The target is a MarR family protein from Streptomyces. Its binding site combines charged helix surfaces with neighboring strands and loops.

Target sequence: MSTEQVGTLIHDTELLASCRVVGVHMLLCPQPQTAVQLSKDLGMDRLTVTNALKTLEPRGLVSKDQNGLWIGKPSEPAE

The starting binder is an antibody Fv: VH: EVKLVESGGGLVAPGGSLKLSCAASGFDVEDYFFSWVRQTPEKRLEWVAYITDDEDETYYPDTVKGRFTISRDNAKNTLYLQMSSLKSEDTAIYYCIRWESNRLYWGQGTTLTVSS VL: DVLMTQTPLSLPVSLGDQASISCRSSQTLLDKYGFTYLEWYLQKPGQSPKLLIYRVSNRASGVPDRFSGSGSGTDFTLKISRVEAEDLGVYYCFQLSQRPNTFGGGTKLEIK

Predicted starting complex, target first:
């Protein structure tokens, strides 16, 4: 995960601030998690979190796995 | 504080119907994933229903698909398992489970017996 | 369907022994996102199952560090470094990488 990817997201003024916060969280913590857990971790209303995730999904920043958990999709690490 | 209490089990003839309830306290059911898992008399564990935390997407194995329906009633803070066309192989203890990525809460179970 | 095979079916031990339980899946549990959803549960007599390990190797809250999980692909292991009386019961593995989600047949940990 690069500083550039975080910076691009934080400065994307076409996204709501809540979307940018959720997006950065998922770049930093990409493991499978629920909207309720994100709501608790970020102090953010669960509907706001769910809407942010659904906004980020078509941008390729998050995906929903086969169990309905949200996973982050940071830039592929160099290897 | 998190509690799940199943009820509604009993003895049912083959082909019958029964609705199990799972009363929740300490949290709102609308926010969480849930599943039903059953344990047969032979002690095998079988997943039978799953409901997601948004859009209430539901999933079932083929063994119960079309016969079982998981649902939630947010006003009553209760999960349900509606079962129809019951067979003897549906005899089991049925557990309601609140699922989270790193935590699960199991109810105490309610027993269904399908017998003539 | 993914068949989950546990060995042994019964594992007699003395208290303080190390115990090792194997779970093998008929198909890889590694999903397309790089995660493996393999869990371990303990069911004590008269109780509902309790989660011990999730995603192969992560201990659930309140689970002592004498429990450890390992493995990948199709082969998974639960180890207990020093068995205590509270550890006795039936252990189940469970996969939710693929639907239908399936359990192993169980391993009974019991005193010699």
């Amino acid at each position: 995960m690069s500083t550039e990817q975080v910076g691009t997201l934080i400065h994307d003024t076409e996204l709501l601030a809540s979307c940018r916060v959720v997006g950065v969280h998922m770049l930093l913590c990409p493991q499978p998690q629920t909207a309720v857990q994100l709501s608790k971790d970020l102090g953010m209303d669960r509907l706001t979190v769910t809407n942010a995730l659904k906004t980020l999904e078509p941008r390729g920043l998050v995906s929903k796995d086969q169990n309905g958990l949200w996973i982050g999709k940071p830039s592929e690490p160099a290897e | 504080e998190v509690k799940l209490v199943e009820s509604g089990g009993g003895l049912v003839a083959p082909g019958g119907s029964l609705k199990l309830s799972c009363a929740a306290s300490g949290f709102d059911v609308e926010d969480y994933f849930f599943s039903w898992v059953r344990q047969t008399p032979e002690k095998r564990l079988e997943w039978v229903a799953y409901i997601t935390d948004d859009e209430d997407e539901t999933y079932y194995p083929d063994t119960v698909k079309g016969r079982f329906t998981i649902s939630r009633d947010n006003a009553k803070n209760t999960l349900y398992l509606q079962m129809s066309s019951l067979k003897s192989e549906d005899t089991a203890i049925y557990y309601c489970i609140r699922w989270e990525s790193n935590r699960l809460y199991w109810g105490q179970g309610t027993t269904l017996t399908v017998s003539s | 369907d993914v068949l989950m095979t546990q060995t042994p079916l019964s594992l007699p031990v003395s208290l303080g022994d190390q115990a090792s339980i194997s779970c093998r899946s008929s198909q890889t549990l590694l999903d397309k996102y790089g995660f493996t959803y393999l869990e371990w549960y303990l069911q004590k007599p008269g109780q509902s199952p309790k989660l011990l390990i999730y995603r192969v190797s992560n201990r659930a809250s309140g689970v002592p560090d004498r429990f450890s999980g390992s493995g990948s692909g199709t082969d998974f292991t639960l180890k207990i470094s020093r068995v205590e009386a509270e550890d006795l019961g039936v252990y189940y593995c469970f996969q939710l990488s693929q639907r239908p989600n399936t359990f192993g047949g169980g391993t009974k940990l019991e005193i010699k």

Binder residues are marked HC (heavy chain) or LC (light chain), unmarked residues belong to the target, and numbering runs sequentially along each chain. All structures and binding effects here are computed, not measured. Each variant is compared with the parent, the best design so far.

Problem: What happens with D to T at position 54 of HC, in CDR-H2?

Solution: The variant ranks worse. HC D54 forms salt bridges with K54 and K64, whereas neutral threonine only grazes R46. This lysine pair probably favors a negative partner.

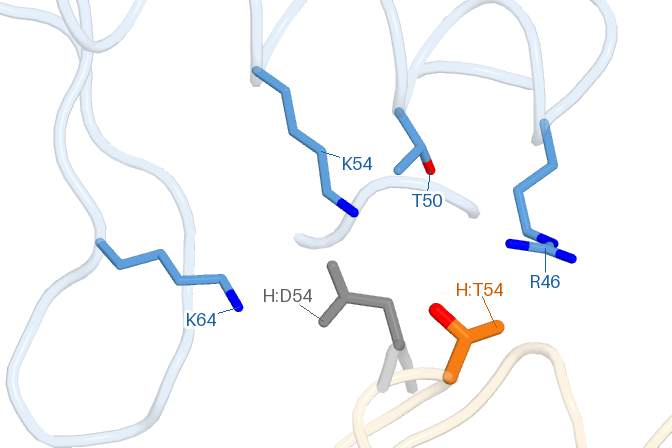
HC D to T at position 54, with the old side chain gray, the new one orange, and target R46, T50, K54 and K64 blue. Each close-up shows one of several predicted models, with close polar atoms joined by dashes; some don't hold up in repeat predictions, and the text doesn't count them.

Problem: How does R to F at position 99 of LC, in CDR-L3, fare?

Solution: It is predicted to be very harmful. LC R99 donates a hydrogen bond to the Q66 backbone, which a phenyl ring cannot do. That loss may matter, although the variant has no reliable pose to inspect.

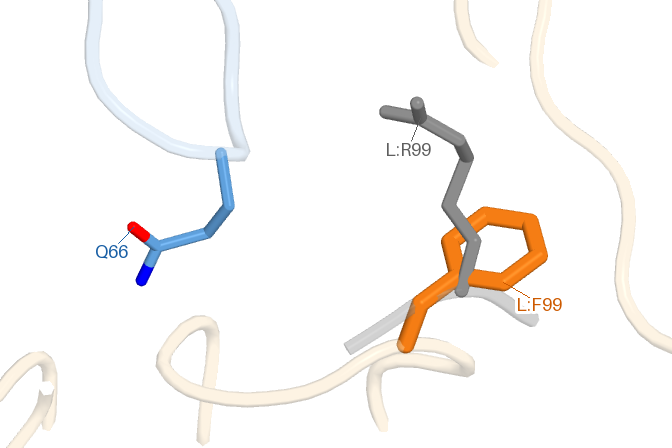
LC R to F at position 99, beside target Q66.

Problem: What follows from F to M at position 33 of HC, in CDR-H1?

Solution: The edit is computed to be favorable and joins the parent. Phenylalanine rests against T34 and G68, while methionine keeps only G68, and HC R98 now lies near the similarly charged K40. These contacts do not explain the gain, though a flexible chain may fit more easily than a ring.

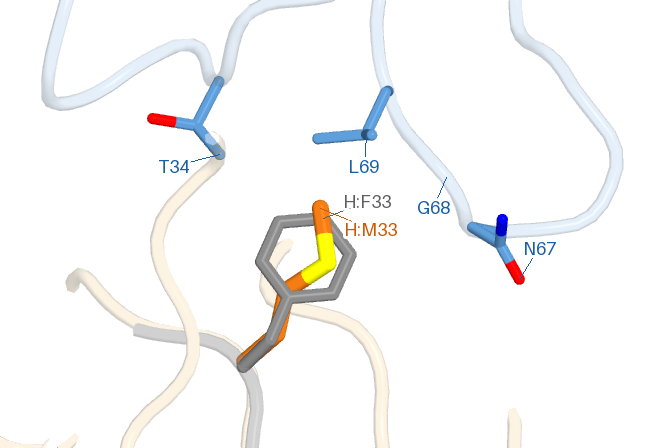
HC F to M at position 33, with target T34, N67, G68 and L69.

Problem: What about R to W at position 99 of LC?

Solution: This variant ranks far worse and cannot be placed confidently on the target. Tryptophan can donate a hydrogen bond, but its bulky, neutral ring seems a poor substitute for arginine at the Q66 backbone.

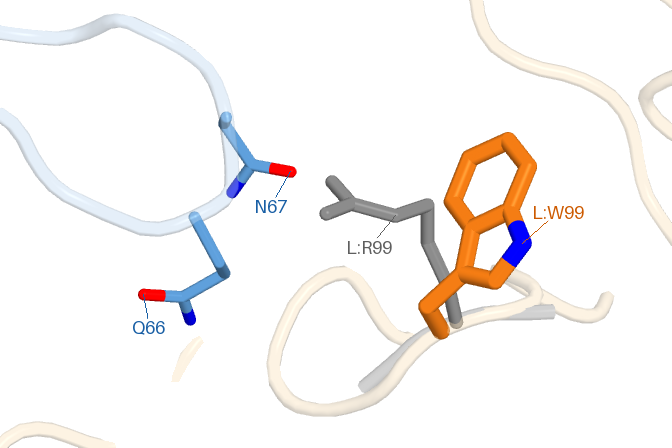
LC R to W at position 99, overlaid on the parent's pose near target Q66 and N67.

Problem: How do two LC edits fare together, F to Y at position 35 in CDR-L1 and R to K at position 99?

Solution: The pair is expected to help, and both are carried forward. LC Y35 preserves the ring's packing against Q31, P32 and I71. LC K99 stays positive and hydrogen-bonds to N67, where arginine bonded to the Q66 backbone. Neither edit can be credited alone.

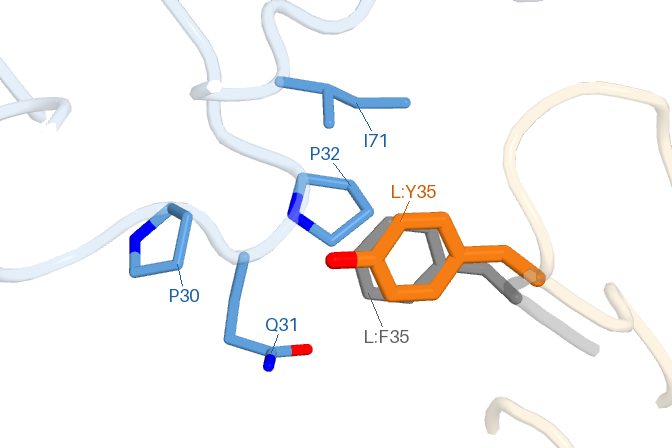
LC F to Y at position 35, with target P30, Q31, P32 and I71.

Problem: What if LC takes Y to R at position 35 and Y to F at position 37, both in CDR-L1?

Solution: The combination is computed to be strongly unfavorable, and no dependable pose emerges. Arginine replaces the ring lying against Q31, P32 and I71. LC Y37 contacts P32, D65 and L69, and phenylalanine lacks the hydroxyl for its hydrogen bond to D65. Either loss, or both, could be responsible.

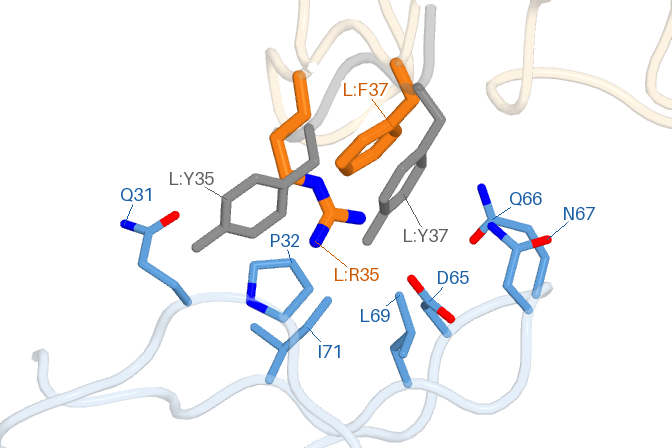
LC Y to R at position 35 and Y to F at position 37, overlaid on the parent's pose near target Q31, P32, D65, L69 and I71.

Problem: What does M to F at position 33 of HC do in the current parent?

Solution: The reversal is inferior by the score, so methionine stays. The ring regains T34 alongside G68, a reminder that touching more of the target need not improve a design.

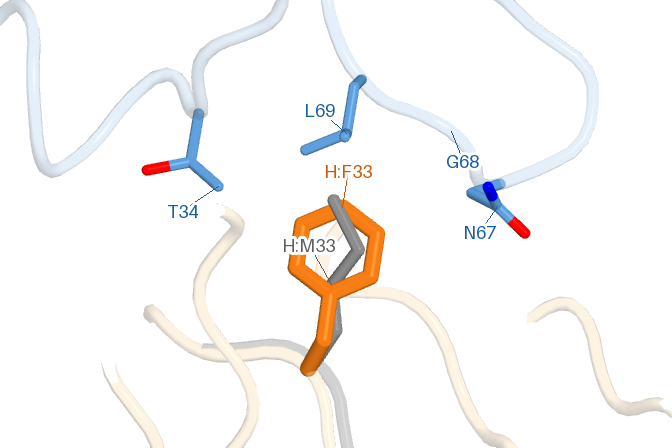
HC M to F at position 33, with target T34, N67, G68 and L69.

Problem: How does K to N at position 99 of LC compare?

Solution: It is expected to hurt greatly, leaving the binder's placement uncertain. LC K99 reaches N67, but asparagine is shorter and uncharged. Together with the aromatic variants, this suggests a need for a long, flexible, positive donor.

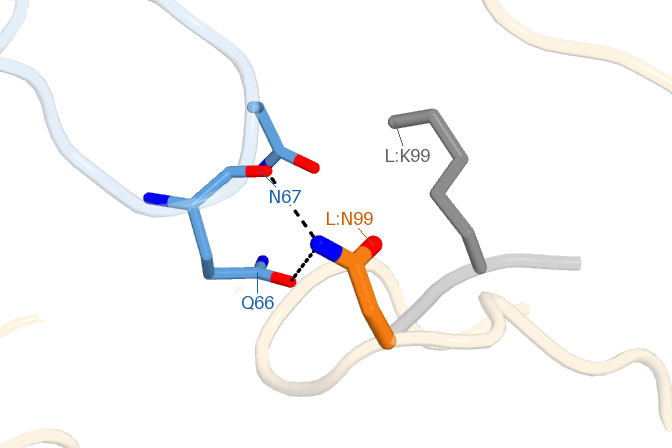
LC K to N at position 99, beside target Q66 and N67.

Problem: What comes of D to T at position 54 of HC in this newer parent?

Solution: Again the edit is predicted to be harmful. Salt bridges to K54 and K64 give way to glancing contacts with those lysines and T50. HC M33 picks up L69, apparently too little to compensate.

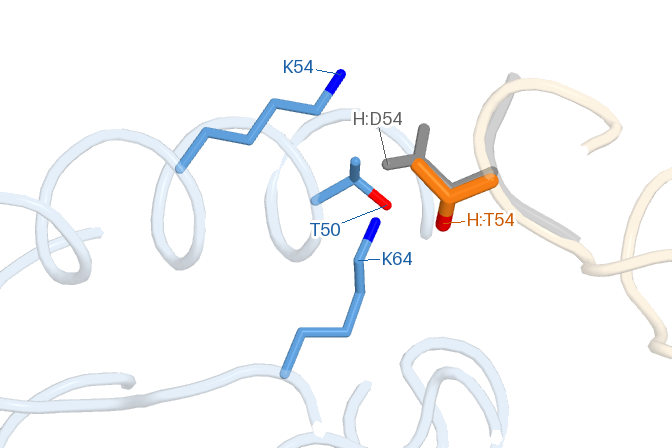
HC D to T at position 54, with target T50, K54 and K64.

Problem: What results from E to D at position 30 of HC, in CDR-H1, plus Y to S at position 35 of LC?

Solution: The variant is far inferior by the score and lacks a trustworthy pose. HC E30 only brushes R46, while LC Y35 covers Q31, P32 and I71. Losing the ring is the likelier cause, but this pairing cannot establish it.

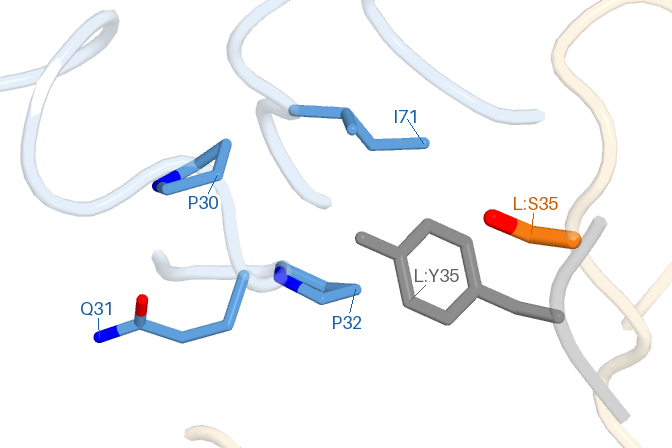
LC Y to S at position 35, with target P30, Q31, P32 and I71.

Problem: How does Y to Q at position 35 of LC fare alone?

Solution: It ranks far worse, with no convincing placement on the target. This edit isolates the position and suggests that the Q31, P32 and I71 patch needs a broad aromatic face, a common partner for proline.

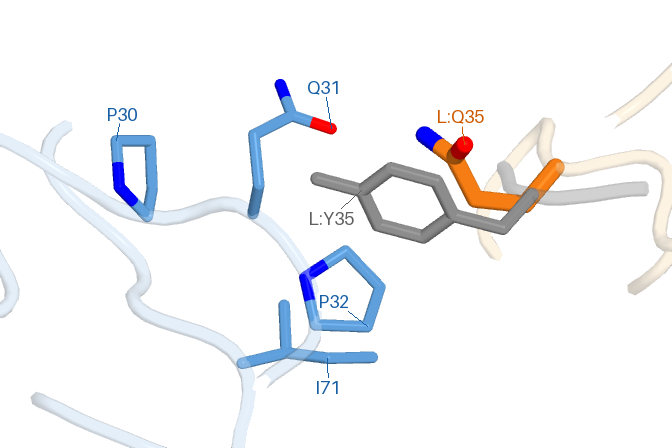
LC Y to Q at position 35, overlaid on the parent's pose near target P30, Q31, P32 and I71.

Problem: What is the effect of Y to N at position 50 of HC, in CDR-H2?

Solution: It is predicted to be harmless but no improvement, so the parent stands. Tyrosine packs against N67 and hydrogen-bonds to its backbone, while asparagine makes no lasting contact. Neighbors may compensate: HC M33 gains N67 and L69, and HC S101 bonds to the T34 backbone, although LC Y37 loses its packing against D65.

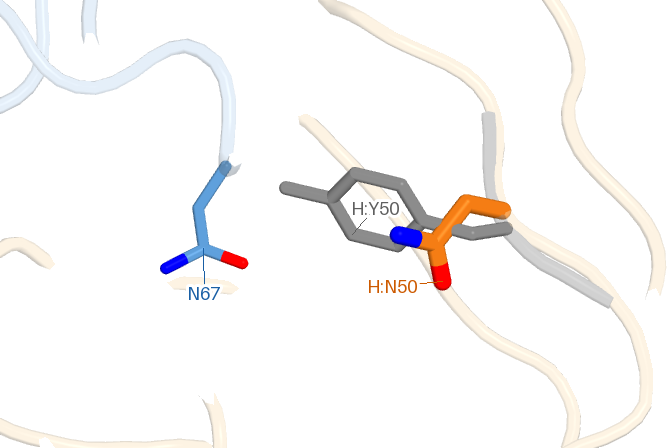
HC Y to N at position 50, beside target N67.

Problem: What happens with L to S at position 104 of HC, in CDR-H3?

Solution: The variant is superior by the score and becomes the parent. Neither residue contacts the target consistently, but Q37 gains hydrogen bonds with HC N102 and the HC E100 backbone, and HC M33 reaches L69. The effect is probably indirect, with the smaller, polar serine letting the loop settle differently.

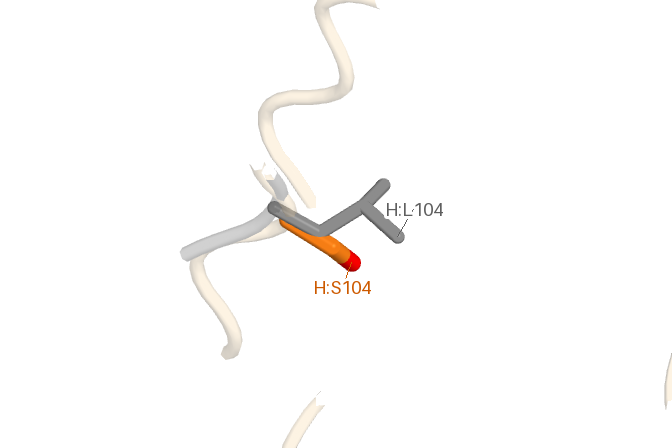
HC L to S at position 104, with no target residue near enough to draw.

Problem: What about Y to G at position 37 of LC?

Solution: This edit is computed to be unfavorable. Glycine gives up packing against P32, D65 and L69, along with the D65 hydrogen bond. New bonds form elsewhere to the backbones of Q31, P32 and K64, but HC E100 loses Q37, LC Y33 loses S63, and LC K99 loses a bond it makes to the Q66 backbone in the parent. The tyrosine appears to support the surrounding interface.

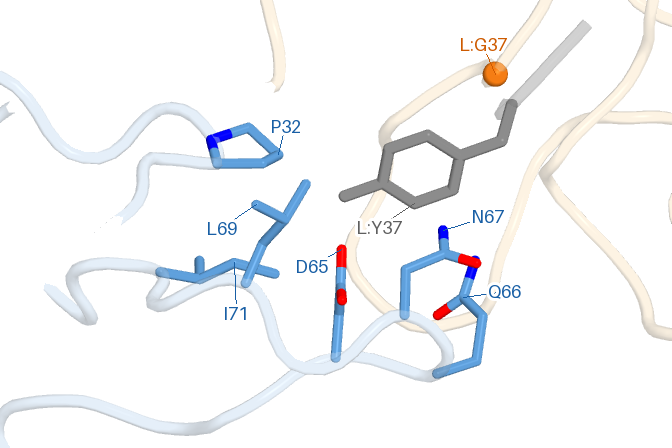
LC Y to G at position 37, with target P32, D65 and L69 among the residues shown.

Problem: How does L to A at position 96 of LC, in CDR-L3, compare?

Solution: It ranks about the same and is not kept. The hydrogen bond to N67 comes from this residue's backbone and survives, which may explain the tolerance. The bonds from HC E100 to Q37 and LC K99 to Q66 disappear without evident cost.

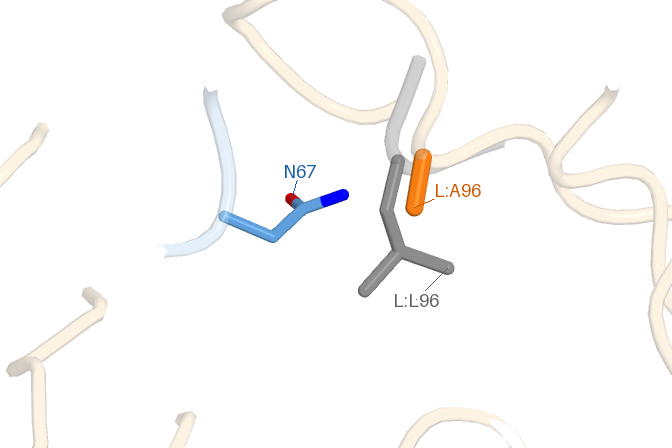
LC L to A at position 96, beside target N67.

The best design carries F to M at position 33 and L to S at position 104 of HC, with F to Y at position 35 and R to K at position 99 of LC. It ranks far better than the start, and its interface is predicted with confidence.

Final sequence: VH: EVKLVESGGGLVAPGGSLKLSCAASGFDVEDYMFSWVRQTPEKRLEWVAYITDDEDETYYPDTVKGRFTISRDNAKNTLYLQMSSLKSEDTAIYYCIRWESNRSYWGQGTTLTVSS VL: DVLMTQTPLSLPVSLGDQASISCRSSQTLLDKYGYTYLEWYLQKPGQSPKLLIYRVSNRASGVPDRFSGSGSGTDFTLKISRVEAEDLGVYYCFQLSQKPNTFGGGTKLEIK

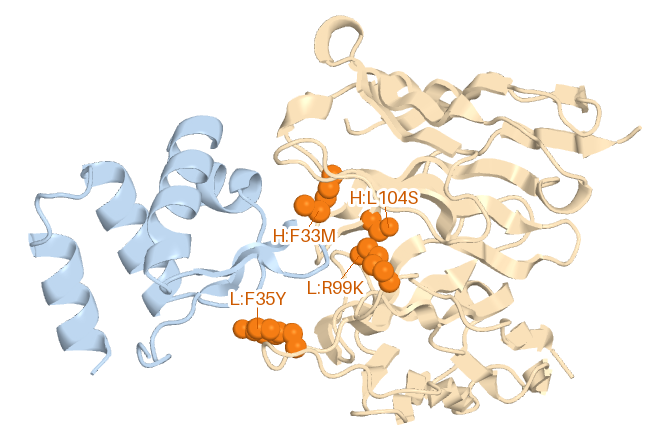
The final complex, with the target pale blue, the binder pale orange, and side chains that differ from the start as orange spheres.

Against this target, the predictions favor an acidic residue at HC 54 facing K54 and K64, an aromatic ring at LC 35 over Q31, P32 and I71, tyrosine at LC 37 beside D65, and a long, positive donor at LC 99 for Q66 and N67. They prefer methionine to phenylalanine at HC 33 and serine to leucine at HC 104. The modelled interface also pairs HC D31 with R46, HC E55 with K54, and HC W99 with N67 and L69, though no variant tests these positions.

HC 50 tolerates asparagine and LC 96 tolerates alanine. The changes the predictions discourage are removing the charge at HC 54, stripping the ring from LC 35 or LC 37, and putting an aromatic or short neutral side chain at LC 99.